Scientist: The surface this binder covers is an exposed strand edge and the neighbouring helices of TsaE, a tRNA threonylcarbamoyladenosine biosynthesis protein from the Patescibacteria group.

The target, possibly a single domain, reads: MISKNLEETQQIALDFVRNLQPKENEATVIGLYGDLGAGKTSFTQGLSKALGILETVVSPTFVIEKIYELTNQQFTHLIHIDAYRLEKSEELLHLGWKEIISDPKNLIAVEWPERVVDIMPEHIKIMLKALENADFREIEVVS

The starting 77-residue minibinder reads: PPIIIVVVVQLANGQEHEFRADIDNEEDLEALIPALAKLMKKASPSFASILRAILDALKRRLAKIRRRRRRRRYDDR

Structure prediction before any mutation:
């Protein structure tokens, strides 16, 4: 899919999450792949808006995990993880990772999942790539 | 460099709570664990369960650190 601007990227994310179904025995995990500036944060903002999160997500430099309580959604929680600054996947284990990925009420979005490949469960891959036009993004959903 | 855990929790009413700790620092964990437990008492049952998972992981880490420090002093190694 080709996105021509921020609004289209967010619409793709909205349509994506609204077509998700919770799993029976485990969380739904999304891996957001792409270089810096590829649109991972814009996609995450679209997910957040679709889930009824009202505040704009501000990414502080060192926030590793942000947990959102949801209302009137198929999922009860959104867990947003940015693995960019993690040196070891063990750091997630100290944040209750094993329990979090086992709960079907959880939707988990991981930016930079290649930093924690050894503990990533089976997940949906969102591949984002900036195109030659500065506003254009290629977005591929790989299940 | 120390491993700093930063967890931000946003409740459904939009309130945010930020928790910061060095996972290898006993005093940081001793401060973080009660703060997280206090938030759990205010959280909905569903949200409390995810906070419980984090809390239990941090308690296990703290207990491990305390055992290592007690064994070192006792063994005098």
């Amino acid at each position: 899919m080709i996105s021509k601007n921020l609004e289209e990227t967010q619409q793709i994310a909205l349509d994506f999450v609204r077509n998700l179904q919770p799993k029976e025995n485990e969380a739904t995990v999304i891996g957001l792949y792409g270089d810096l500036g590829a649109g991972k944060t814009s996609f995450t903002q679209g997910l957040s808006k679709a889930l009824g999160i009202l505040e704009t997500v501000v990414s502080p430099t060192f926030v590793i995990e942000k947990i959102y309580e949801l209302t009137n959604q198929q999922f009860t929680h959104l867990i947003h993880i940015d693995a960019y600054r993690l040196e070891k996947s063990e750091e997630l284990l100290h944040l209750g990772w094993k329990e979090i990925i086992s709960d079907p009420k959880n939707l988990i979005a991981v930016e930079w999942p290649e930093r924690v490949v050894d503990i990533m469960p089976e997940h949906i891959k969102i591949m984002l790539k900036a195109l030659e036009n500065a506003d254009f993004r290629e977005i591929e959903v790989v299940s | 460099p120390p491993i700093i855990i930063v967890v931000v929790v946003q409740l459904a009413n939009g309130q945010e709570h930020e928790f910061r700790a060095d996972i290898d620092n006993e005093e940081d964990l001793e401060a973080l664990i009660p703060a997280l437990a206090k938030l759990m008492k205010k959280a909905s049952p569903s949200f409390a369960s995810i906070l419980r998972a984090i809390l239990d992981a941090l308690k296990r880490r703290l207990a491990k650190i305390r055992r290592r420090r007690r064994r070192r002093r006792y063994d005098d190694r």

Colleague: All structures and outcomes here are predictions, with no measurements behind them. The binder's first strand, through V6, V8 and Q10, forms backbone hydrogen bonds along target residues I64 to E69. Its second helix lies across the target's I67, H77, H94, L95, E99 and I100.

Scientist: The first trial is R60Y, in that helix, where the arginine forms a salt bridge with the target's E99. Does it improve binding?

Colleague: No, it's predicted to be roughly neutral, so the starting design remains the incumbent, the best so far. The tyrosine finds no lasting partner, which suggests the salt bridge contributes little.

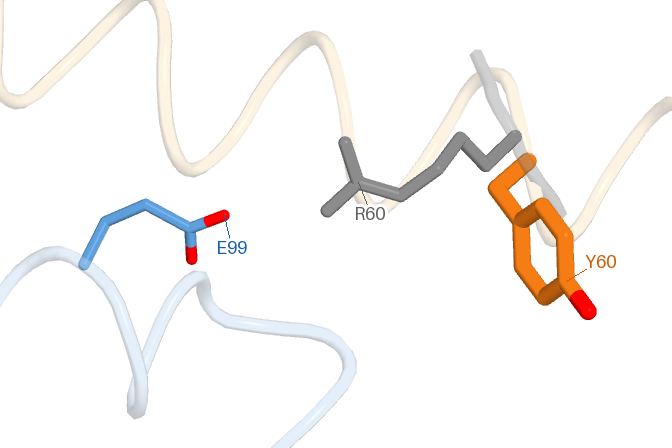
R60Y near the target's E99, with the old side chain gray, the new one orange and target residues blue. Only one of the repeated predictions is pictured each time, with dashes for its possible hydrogen bonds; the text counts only contacts that most of the models share.

Scientist: The next trial pairs I5L with I50R. The binder's I5 rests against the target's L95, and I50 against I67, H77 and I100. Does this improve binding, or is it a liability?

Colleague: It's a predicted liability, and both are dropped. The binder no longer settles into a reliable position. Burying a charge in a largely hydrophobic patch is a plausible cause, but I5L could share the blame.

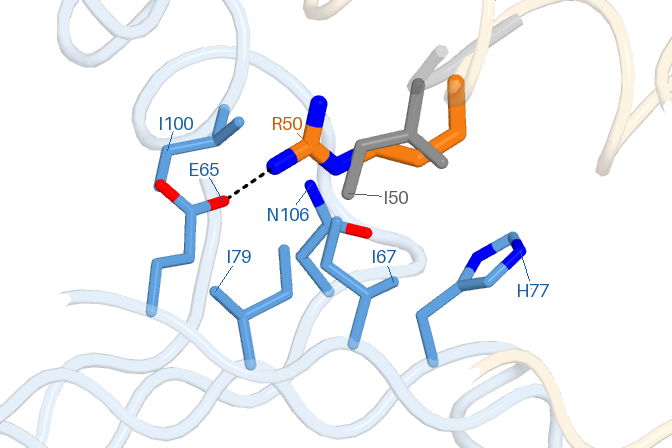
I50R with the target's I67, H77, I79 and I100.

Scientist: Now I3S with S49R. The binder's I3, in a loop, touches the target's E91, while S49, in the second helix, grazes D103. Does the pair compromise binding relative to the incumbent?

Colleague: No, it's a predicted improvement, and both carry forward. S3 only brushes E91, R49 sits near the like-charged target K105, and binder I5 gains contact with target I64. Serine may suit an acidic neighbour better than isoleucine does, but neither replacement can be credited alone.

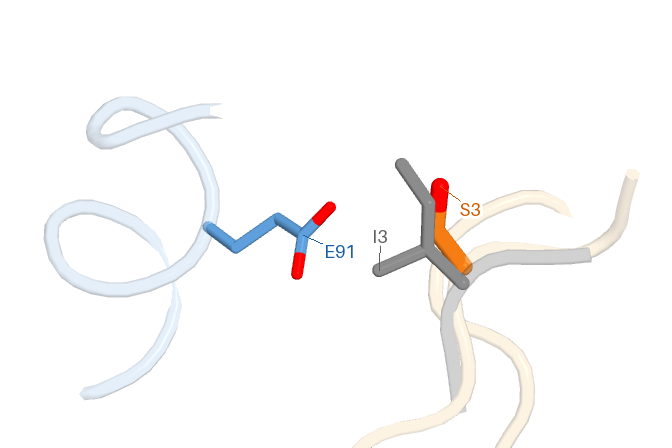
I3S beside the target's E91.

Scientist: The binder's loop residue S44 hydrogen-bonds to the target's E69. Will S44R let it engage the target more strongly?

Colleague: No, about as strongly in the predictions, so serine stays. Arginine lies against E69 and forms a salt bridge, perhaps just exchanging one polar interaction for another of similar worth.

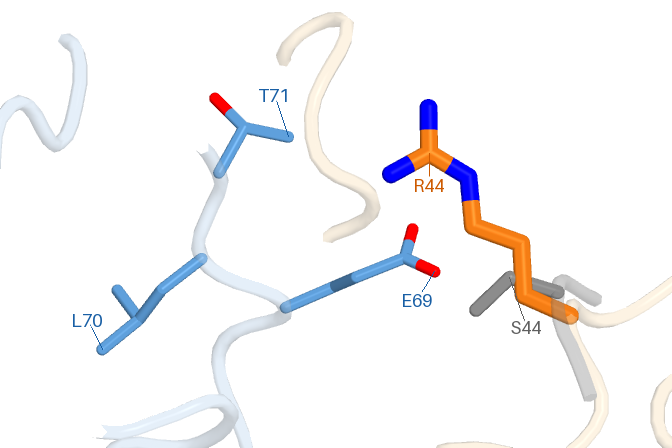
S44R with the target's E69, L70 and T71.

Scientist: A57, in the binder's second helix, touches the target's H94. A57E: keep or toss, binding-wise?

Colleague: Either, as predicted binding is essentially unaffected, and the incumbent stands. Glutamate still touches H94, while binder R60 loses its bridge to target E99, again suggesting that bridge is dispensable.

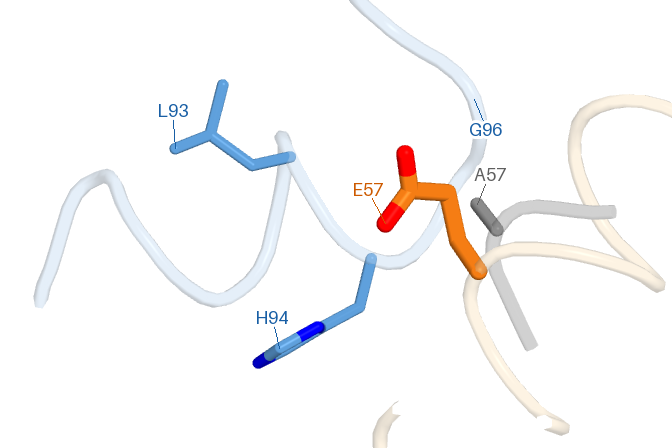
A57E with the target's L93, H94 and G96.

Scientist: Back to the binder's I50, against the target's I67, H77 and I100. Explain what I50V does to binding.

Colleague: It leaves computed binding about the same and isn't adopted. Valine reaches the same partners, so the missing carbon seems to cost little. Binder R49 also gains a salt bridge to target D103, without evident benefit.

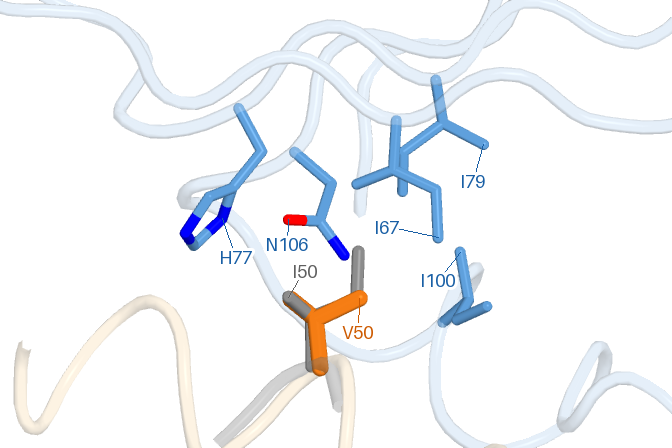
I50V with the target's I67, H77, I79 and I100.

Scientist: Does I50L, replacing that same isoleucine among the same partners, improve binding?

Colleague: Yes, the predicted gain is large, and it becomes the incumbent. Leucine keeps those partners and also reaches the target's I79. Elsewhere, binder S3 hydrogen-bonds to target E91, V7 meets E65, and the S44 backbone bonds to E69. Isoleucine and valine branch right beside the backbone; leucine branches farther out, so it probably fills this patch better, and it generally suits helices too.

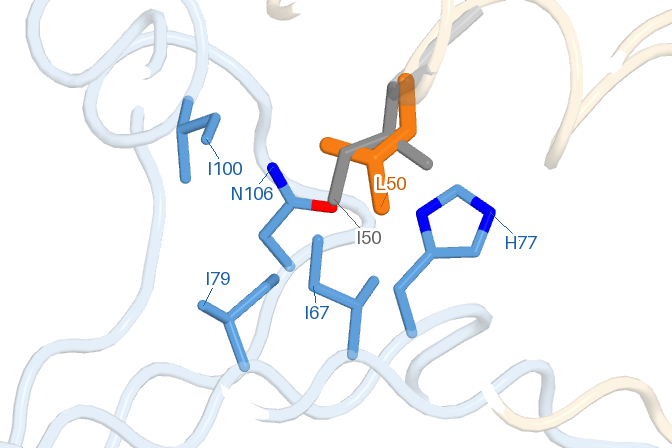
I50L with the target's I67, H77, I79 and I100.

Scientist: One helical turn away, the binder's F47 contacts the target's I67, Y68, E69 and H77. Does F47M improve binding, or is it a liability?

Colleague: It improves predicted binding and carries forward. Methionine keeps I67, E69 and H77 but gives up Y68, and binder V9 now meets I67. The binder also loses hydrogen bonds from the S44 backbone to E69 and from S46 to H77, along with L50's contact with I100. A flexible chain may fit better than a rigid ring, though the contacts alone don't explain the gain.

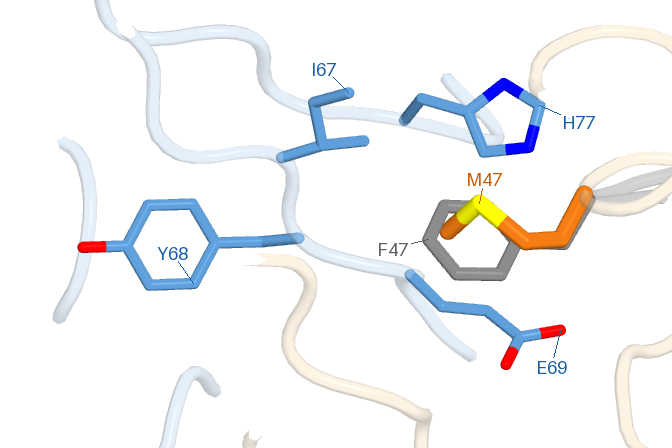
F47M with the target's I67, Y68, E69 and H77.

Scientist: L29, in the binder's first helix, makes no persistent contact with the target. Does L29I compromise binding?

Colleague: No, it's predicted to match the incumbent, which stays. Isoleucine is likewise off the interface, which probably explains the tie, although binder S3 no longer nestles against target E91.

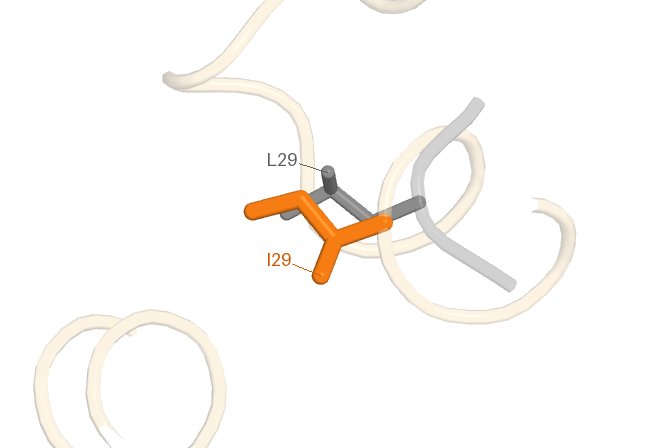
L29I, with no target residue close enough to draw.

Scientist: The binder's L55 is in the second helix but has no regular target partner. Will L55I make the binder engage more strongly?

Colleague: No, modelled binding is about as strong, and leucine stays. Isoleucine finds no partner either, so branching seems to matter less here than at position 50.

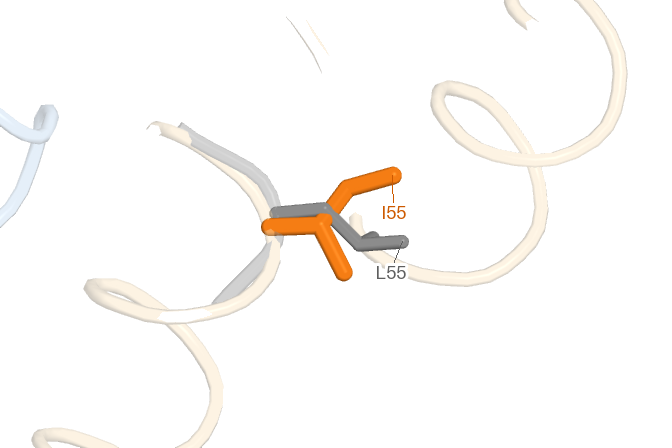
L55I, with no target residue within drawing range.

Scientist: Next come N13S, in a binder loop, and P45R, at the start of the second helix. Neither original residue holds onto the target. Keep or toss?

Colleague: Either; expected binding hardly moves, so the incumbent stands. Binder I23 picks up a contact with target E91, but the new side chains stay unengaged, presumably leaving them little influence.

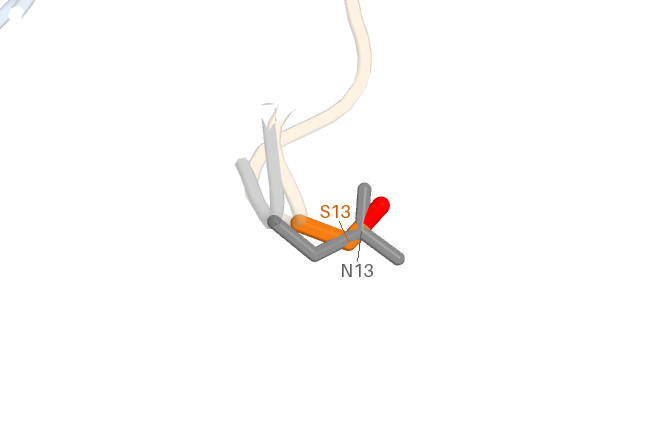
N13S, with no target residue near enough to show.

Scientist: The binder's S46 only skims the target's T76 and H77. Explain what S46N does to binding.

Colleague: It leaves predicted binding roughly unchanged and isn't kept. Asparagine rests against the target's T76 and K105, but such contacts at the rim may be worth little.

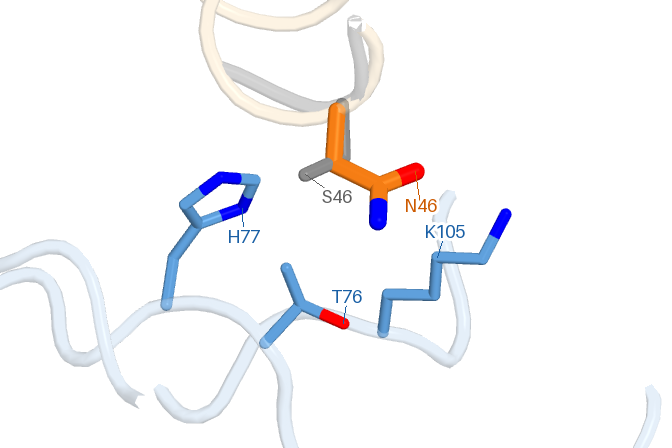
S46N with the target's T76, H77 and K105.

Scientist: V7, in the binder's first strand, touches the target's E65 and L95. Does V7R improve binding?

Colleague: No, it makes predicted binding worse and is dropped. Arginine keeps both partners, reaches I67, forms a salt bridge with E65 and hydrogen-bonds to the L95 backbone. Yet binder V6 loses its backbone bond to E65, I54 loses L95, and S3 loses its close fit with E91, which I23 now touches. The long, charged chain probably disturbs strand pairing and hydrophobic packing by more than its new bonds repay.

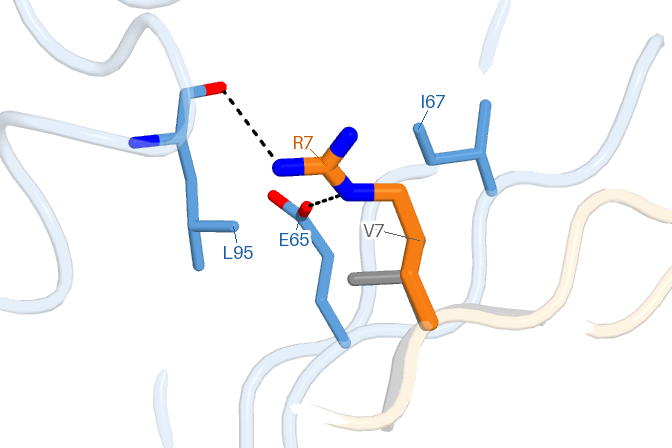
V7R with the target's E65, I67 and L95.

Scientist: In the same strand, I5 lies against the target's I64 and L95. Does I5V improve binding, or is it a liability?

Colleague: Neither; it's neutral in the predictions, and isoleucine stays. Valine keeps both partners and touches target E91, as does binder I23. The smaller hydrophobic side chain apparently suffices.

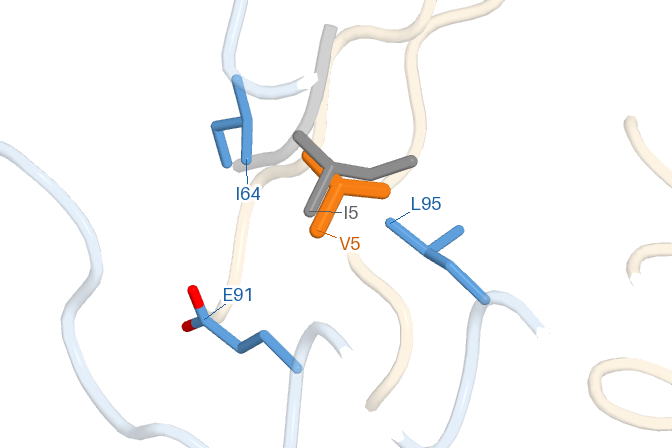
I5V with the target's I64, E91 and L95.

Scientist: Now V9A with R61Y. The binder's strand residue V9 contacts the target's I67, and its helix residue R61 contacts H94. Does the pair compromise binding?

Colleague: Yes, it's predicted to, and both are discarded. Tyrosine still meets H94, but alanine scarcely reaches I67. Binder M47 also loses H77, and S3 loosens against E91. Thinner cover over I67 is a likely cause, though the two effects can't be separated.

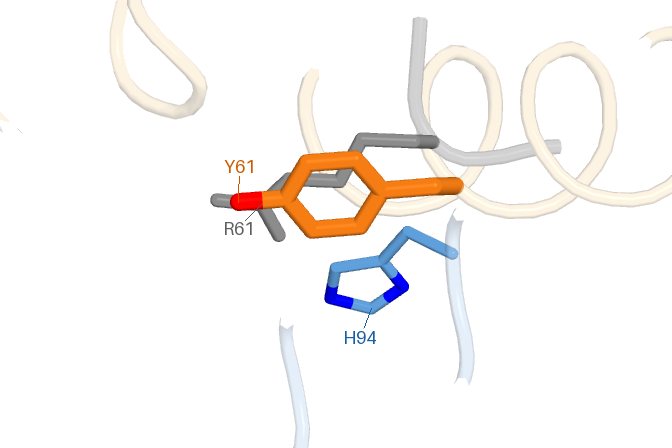
R61Y beside the target's H94.

Scientist: Take S46R with L58W, both in the binder's second helix. S46 skims the target's T76 and H77, and L58 lightly brushes H94 and L95. Will the binder engage more strongly?

Colleague: No, less strongly by prediction, so neither is kept. Arginine contacts T76 and K105 and forms a salt bridge with D103, tryptophan hydrogen-bonds to the H94 backbone, and binder L50 regains I100. However, binder S3 lets go of E91 and V7 loses L95. The added bulk may shift the strand, but either replacement could be responsible.

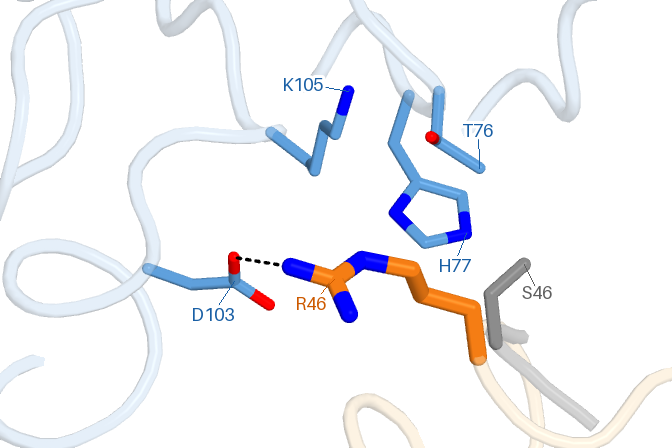
S46R with the target's T76, H77, D103 and K105.

Scientist: Which design comes out best overall?

Colleague: The one carrying I3S, F47M, S49R and I50L. It's predicted to bind far better than the start, with a confidently modelled interface.

Its sequence is: PPSIIVVVVQLANGQEHEFRADIDNEEDLEALIPALAKLMKKASPSMARLLRAILDALKRRLAKIRRRRRRRRYDDR

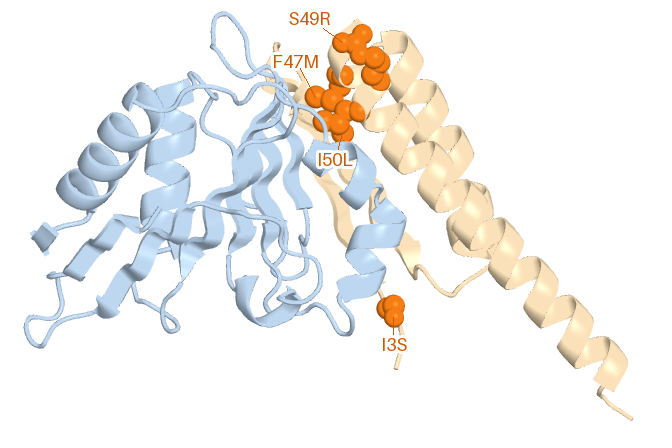
The final complex, with the target pale blue, the binder pale orange and side chains that differ from the start as orange spheres.

Scientist: So what does this target want from a binder?

Colleague: The predictions favor a strand whose backbone, at binder positions 6, 8, 10 and 12, pairs along target I64 to E69. Compact hydrophobic side chains suit that strand: isoleucine or valine at 5, and valine at 7 and probably 9, covering the target's I64, L95 and I67.

In the helix, they favor leucine at 50, reaching the target's I67, H77 and I79, and methionine over phenylalanine at 47, with I54 covering L95 and I100. Serine at 3 and arginine at 49 help as a pair, while the replacements tried alone at 44, 46, 57 and 60 make little difference.

They argue against arginine at 7 and, less certainly because those trials had paired replacements, against a charge at 50, a smaller residue at 9, or added bulk at 46 and 58. Above all, they discourage trading strand pairing and hydrophobic fit for extra salt bridges.